# Fitting a nanobody to ribosomal protein uS17

A site that mixes hydrophobic side chains with lysines and glutamates poses a chemical problem: a binder must cover the greasy parts without stranding polar groups away from water. Bacterial small ribosomal subunit protein uS17 presented such a surface, spread across strands and loops. Every structure and binding outcome here was a computational estimate, and none was measured.

Target sequence: MSKKILKGKVVSAKMQKTVVVAVELPKKHPIYGKMVKNTRRFKARIDNPIKEGDEVVIEECRPLSKEVTWIVTENLSEGKK

Starting nanobody: EVQLVESGGGVVQPGGSLRLSCAASGFTLRRHLMYWYRQAAGIERELIAAIGGRRNIRYVDSVKGRFTISRDNSENTMYLQMNSLRAEDTGLYYCARLNSSIFEFRPDIEADSWGQGTLVTVSS

Folding the sequences together gives this model.
Amino acid sequence: MSKKILKGKVVSAKMQKTVVVAVELPKKHPIYGKMVKNTRRFKARIDNPIKEGDEVVIEECRPLSKEVTWIVTENLSEGKK
Amino acid sequence: EVQLVESGGGVVQPGGSLRLSCAASGFTLRRHLMYWYRQAAGIERELIAAIGGRRNIRYVDSVKGRFTISRDNSENTMYLQMNSLRAEDTGLYYCARLNSSIFEFRPDIEADSWGQGTLVTVSS
Repeated sequence: MSKKILKGKVVSAKMQKTVVVAVELPKKHPIYGKMVKNTRRFKARIDNPIKEGDEVVIEECRPLSKEVTWIVTENLSEGKK
Repeated sequence: EVQLVESGGGVVQPGGSLRLSCAASGFTLRRHLMYWYRQAAGIERELIAAIGGRRNIRYVDSVKGRFTISRDNSENTMYLQMNSLRAEDTGLYYCARLNSSIFEFRPDIEADSWGQGTLVTVSS
């Protein structure tokens, strides 16, 4: 249970074998019920072609490089038509 | 309109089996984090199983090995196969859709859509 698993949207697919995934994380602020989502970007290794706009599941892994510590495990937009 | 409709509940003896269904409309089920909850009389609703993808399935310890969550994307339906049922499994079973980017398995996660529930009664 130590690996983090996130759902996000691919915002860049211009690199070889790596995509940038935007993930919306909930804001922890309780003031007056106002909620602000905090978007973080993660670099994730891919095994198959993935395009911008695809929704994906990423899993935390040991660093594949200094910047790439995630891997795409599922493309949730696959079969969308 | 987002809708979730549970079915398959009933009365069963201890050791028996039931298969619950959660039919979804208004959204594509496989694109969302989906959960099963149950609620016994007088007790808070309990998260029991979750599916976020083929590799991301979780169960609470009390049902692990007995219950199996799955889905059929062609039918836009999620299932809960319940085997080796016990009296403590009695309750109202709900499926739920989670509007979150984090696949977490904790009871304080707030779902955005619920069904009406299907009743499971395990008695001798």

Residues were numbered sequentially along each chain, without an antibody scheme. Initially, the binder's CDR3 loop made backbone hydrogen bonds with target Ile5 and Lys7, CDR2 met target Glu74, and CDR1 reached the target's C-terminal loop. Each candidate was built from, and compared with, the parent sequence, meaning the best design up to that point.

## R30Q

R30Q left predicted binding about the same and was not kept. Binder Arg30 had hydrogen-bonded to the backbone of target Leu76 and Glu78, whereas glutamine only grazed them. Those bonds apparently contributed little.

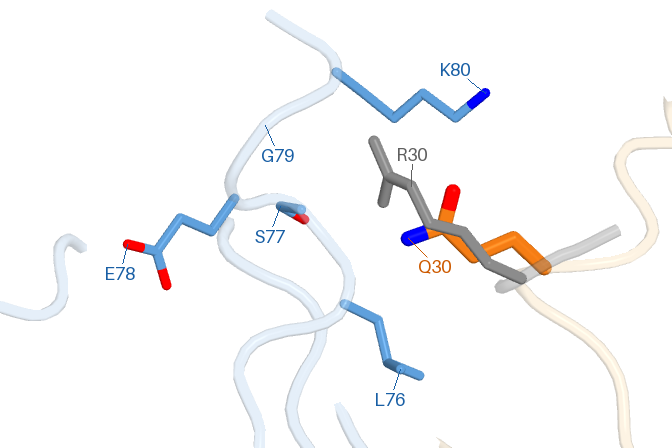
R30Q near target Leu76 and Glu78, with the old side chain gray, the new one orange and target residues blue. Each close-up shows one of several predicted models, with close polar atoms joined by dashes; the text counts only contacts that most of the models share.

## I102P

The I102P candidate was predicted to bind more weakly and was set aside. Binder Ile102 had rested against target Leu6 and Leu25, but the proline variant could not be placed reliably. Proline may have sacrificed that hydrophobic fit or distorted CDR3.

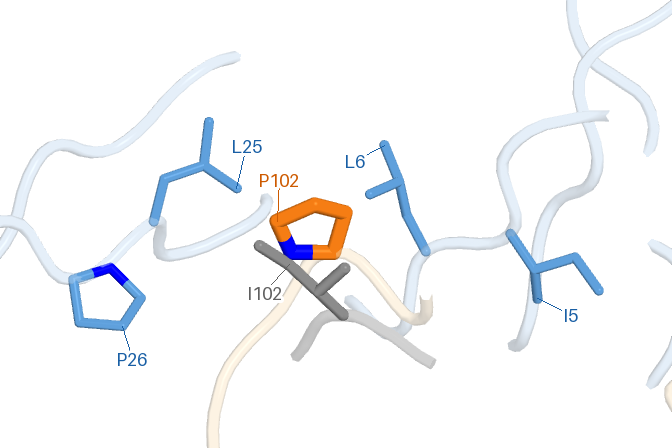
I102P beside target Leu6, Leu25 and Pro26.

## G53R

With G53R, the nanobody was predicted to bind more weakly, so glycine stayed. Binder Gly53 in CDR2 had lightly touched target Glu74. Although arginine offered an opposite charge, no dependable arrangement emerged, suggesting that space or backbone freedom mattered more.

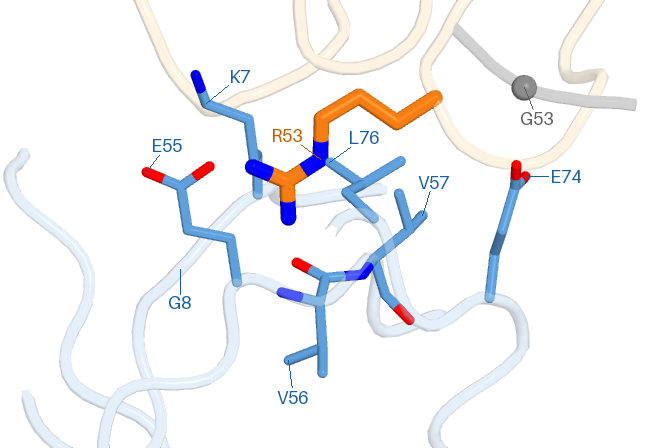
G53R laid onto the earlier design's pose, near target Val57, Glu74 and Leu76.

## R54N/S101V

The pair R54N/S101V was predicted to bind more weakly and was dropped. Binder Arg54 had hydrogen-bonded through its backbone to target Glu74, and binder Ser101 had bonded to the backbones of target Lys7 and Glu24. The new complex was too uncertain to interpret, and neither mutation could be blamed alone.

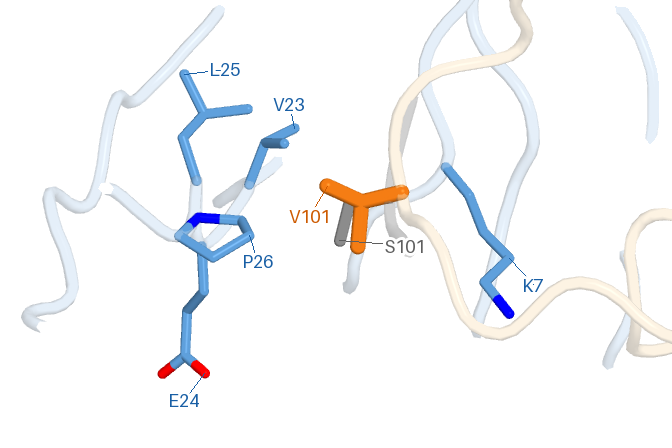
S101V beside target Lys7, Val23 and Glu24.

## R58F

R58F was predicted to bind more tightly and became the parent sequence. Binder Arg58 had lain against target Met1, while phenylalanine found no lasting partner. Elsewhere, binder Phe103 gained packing against target Leu6, Lys7 and Val57, and binder Ile102 eased off target Leu6. The benefit may therefore have been indirect, through a resettling of CDR3.

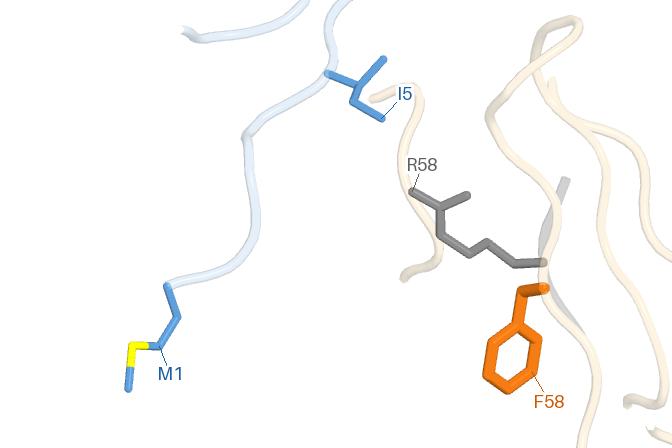
R58F with target Met1 and Ile5.

## R55N/I102M

Combining R55N/I102M gave a candidate predicted to bind far more weakly, and it was discarded. In the parent sequence, binder Arg55 had no stable contact and binder Ile102 only brushed target Ile5, Leu6 and Leu25. These faint contacts did not explain so large a loss, and the variant had no trustworthy placement.

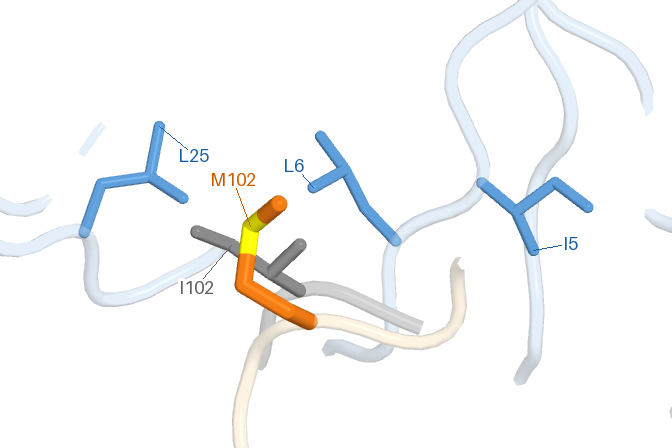
I102M near target Ile5, Leu6 and Leu25.

## G52L

Adding G52L produced a nanobody predicted to bind more tightly, and it was carried forward. Binder Gly52 had lacked a consistent contact, whereas leucine reached target Lys7 and Val57, plausibly filling a space beside the valine and the lysine's hydrocarbon stem. Binder Ile102 regained target Leu6, while binder Phe103 gave up target Leu6 and Lys7, and binder Arg30 lost a bond to the backbone of target Asn75.

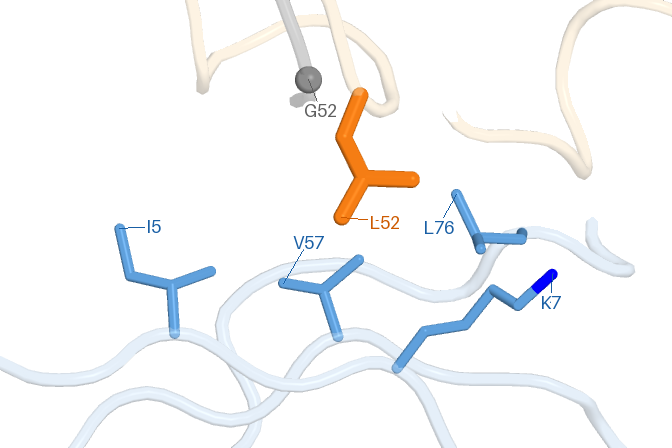
G52L among target Ile5, Lys7, Val57 and Leu76.

## R55A

Predicted binding was essentially unchanged by R55A, and the parent sequence stood. Binder Arg55 had skimmed target Thr73 and Glu74, and alanine still skimmed the latter. The long, charged side chain seemed dispensable.

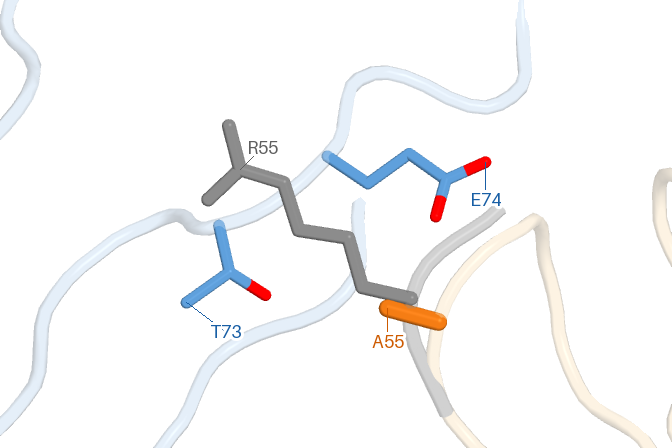
R55A beside target Thr73 and Glu74.

## F58R/N99D

The F58R/N99D candidate was predicted to bind more tightly and took over as the parent sequence. The restored binder Arg58 lightly touched target Met1 and Ile5, and binder Asp99, like the asparagine before it, only grazed target Lys37. New hydrogen bonds joined the backbone of binder Arg55 to target Glu74, and binder Ser101 to the backbone of target Lys7. A negative charge near a lysine may have helped, but N99D was never tried alone.

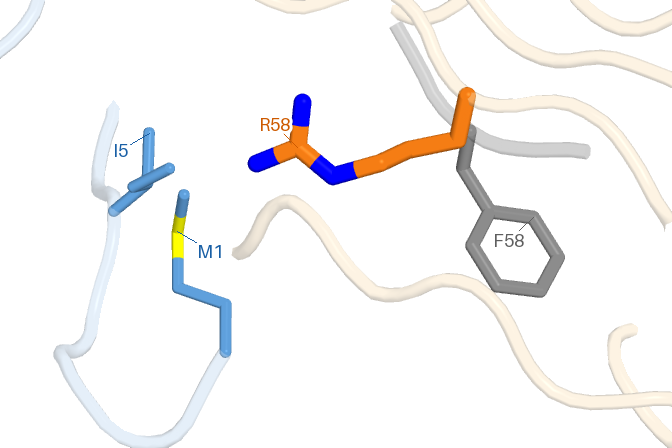
F58R with target Met1 and Ile5.

## R30T/S101D

R30T/S101D was predicted to bind about as tightly as the parent sequence and was not adopted. Binder Thr30 lost arginine's hydrogen bond to target Leu76 and its packing against target Gly79. Binder Asp101 kept bonds to the backbones of target Lys7 and Glu24, adding packing and a salt bridge with that lysine, but it also brought its charge close to the glutamate. Gains and losses may have cancelled.

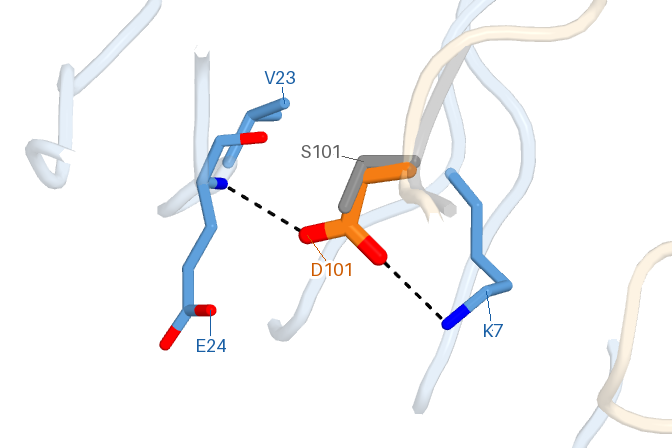
S101D among target Lys7, Val23 and Glu24.

## F103Y

With F103Y, the nanobody was predicted to bind more weakly, so phenylalanine remained. Both binder residues lay against target Ile5 and paired with its backbone, leaving the loss unexplained by contacts. The added hydroxyl may have been poorly accommodated.

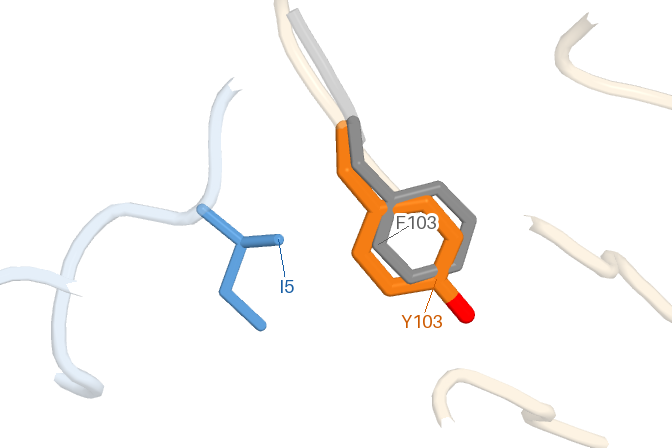
F103Y beside target Ile5.

## G53P

G53P was predicted to bind far more weakly and was rejected. Binder Gly53 had brushed target Glu74 and Leu76, and proline brushed target Val57 and Glu74. So small a shift hardly accounted for the loss, which more likely arose from proline's restricted backbone.

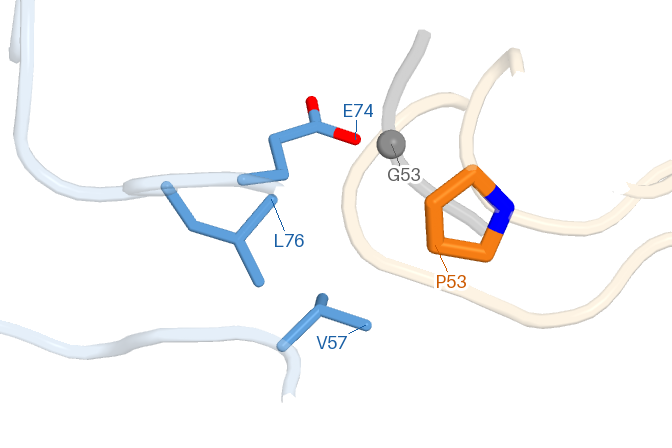
G53P near target Val57, Glu74 and Leu76.

## R31L

The R31L mutation made no appreciable difference to predicted binding and was left out. Binder Leu31 preserved arginine's backbone hydrogen bond to target Lys7 and added packing against target Glu55 and Leu76. Binder Asp99 also formed a salt bridge with target Lys37. Extra contacts alone were thus no guarantee of improvement.

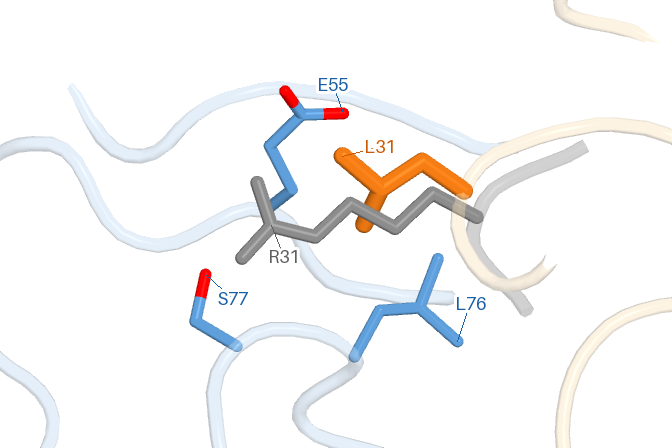
R31L near target Glu55, Leu76 and Ser77.

## R54L

For R54L, predicted binding held level, and arginine was retained. Binder Leu54 lost the packing against target Glu74 but kept the backbone hydrogen bond to it, while binder Arg31 gained contact with target Ser77. The main chain seemed to do the useful work here.

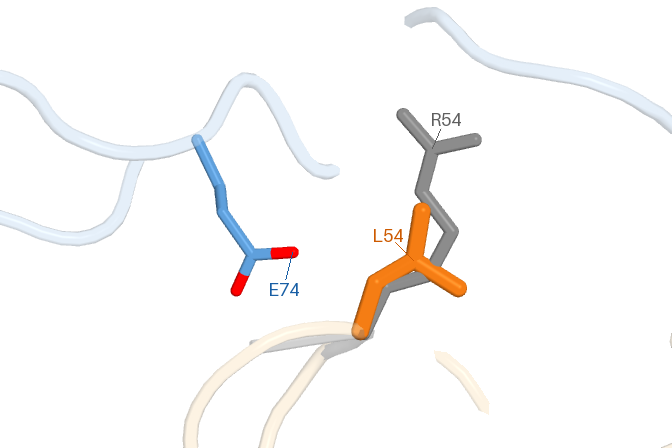
R54L beside target Glu74.

## R30I/R54V

Together, R30I/R54V left predicted binding much as it was, and neither was kept. Binder Ile30 only grazed target Leu76, losing arginine's hydrogen bond, while binder Val54 maintained the backbone bond to target Glu74. Neither arginine appeared essential.

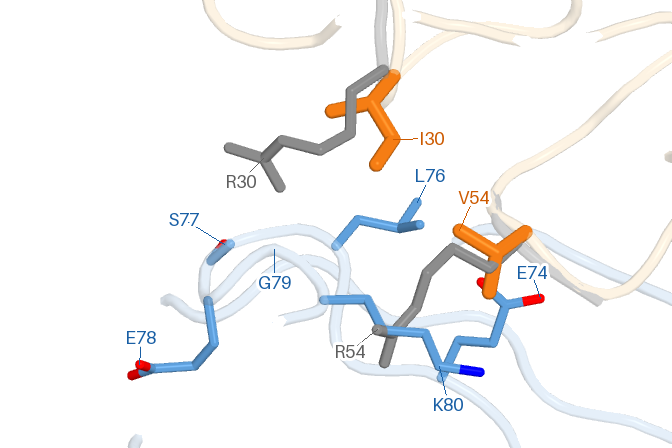
R30I/R54V with target Glu74 and Leu76 through Lys80.

## G53Y/I102K

The G53Y/I102K candidate was predicted to bind far more weakly and was discarded. Binder Tyr53 settled against target Glu74 and Leu76. Binder Lys102 kept contact with target Leu6 but lost isoleucine's hold on target Leu25 and Pro26. Replacing the glycine, putting charge on a hydrophobic patch, or both could have been responsible.

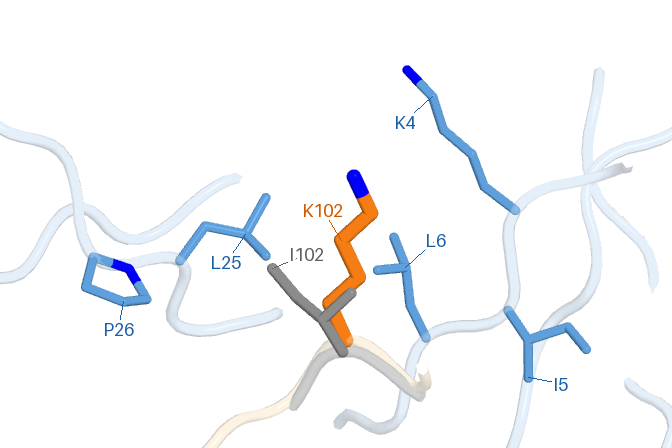
I102K near target Leu6, Leu25 and Pro26.

## G53K

G53K was predicted to bind far more weakly, leaving the parent sequence in place. Binder Lys53 packed against target Glu74 and Leu76, which glycine had only brushed, and bonded to the backbone of target Asn75. However, binder Arg54 lost its backbone bond to target Glu74, suggesting that the new side chain disturbed the lie of CDR2.

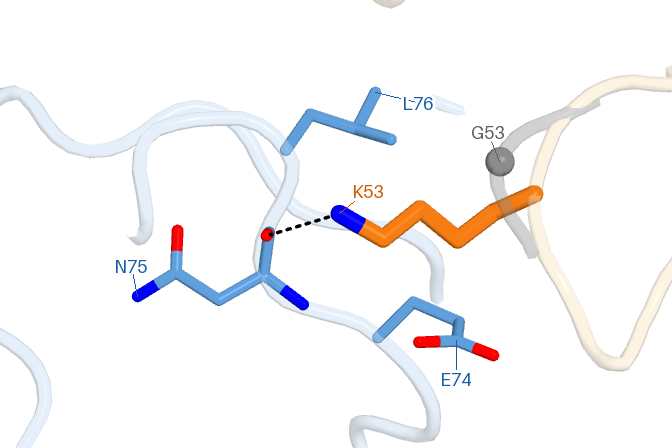
G53K beside target Glu74, Asn75 and Leu76.

## The best design

The best design came from the F58R/N99D candidate: EVQLVESGGGVVQPGGSLRLSCAASGFTLRRHLMYWYRQAAGIERELIAAILGRRNIRYVDSVKGRFTISRDNSENTMYLQMNSLRAEDTGLYYCARLDSSIFEFRPDIEADSWGQGTLVTVSS

Because binder position 58 had returned to arginine, it differed from the start only by G52L/N99D. It was predicted to bind far more tightly than the starting nanobody, with moderate confidence in the modelled interface.

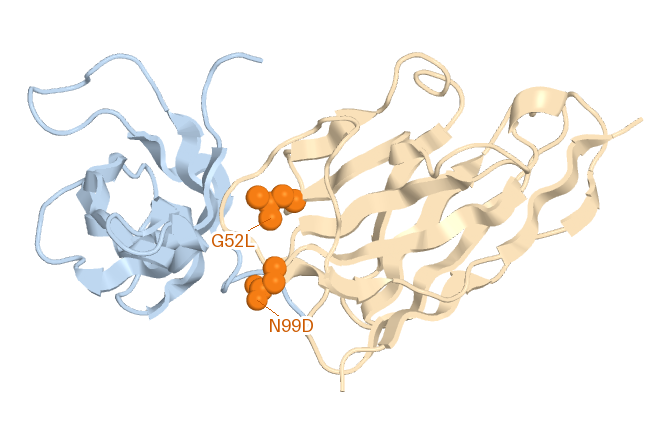
The whole final complex, with the target pale blue, the binder pale orange and the G52L/N99D side chains as orange spheres.

## What this target wanted from a binder

The predictions favored backbone hydrogen bonding flanked by hydrophobic packing. In CDR3, binder Ser101 and Phe103 paired with the backbone of target Lys7 and Ile5, while binder Ile102 covered target Leu6, Leu25 and Pro26. Phenylalanine was preferred to tyrosine at binder position 103, and position 101 accommodated the small polar serine or, alongside R30T, aspartate. Every candidate replacing binder Ile102 fared worse, though only proline was tried alone.

In CDR2, the predictions favored leucine at binder position 52, against target Val57, followed by glycine at 53. Binder positions 54 and 55 bonded to target Glu74 through their backbones, and each tolerated an uncharged replacement, as did binder positions 30 and 31. Binder Asp99 near target Lys37 belonged to the best combination, without an established contribution of its own.

The clearest thing to avoid was a side chain at binder position 53, where every candidate was predicted to bind more weakly, even those that gained contacts. The predictions also argued against proline at binder position 102 and, less certainly, against a charge there.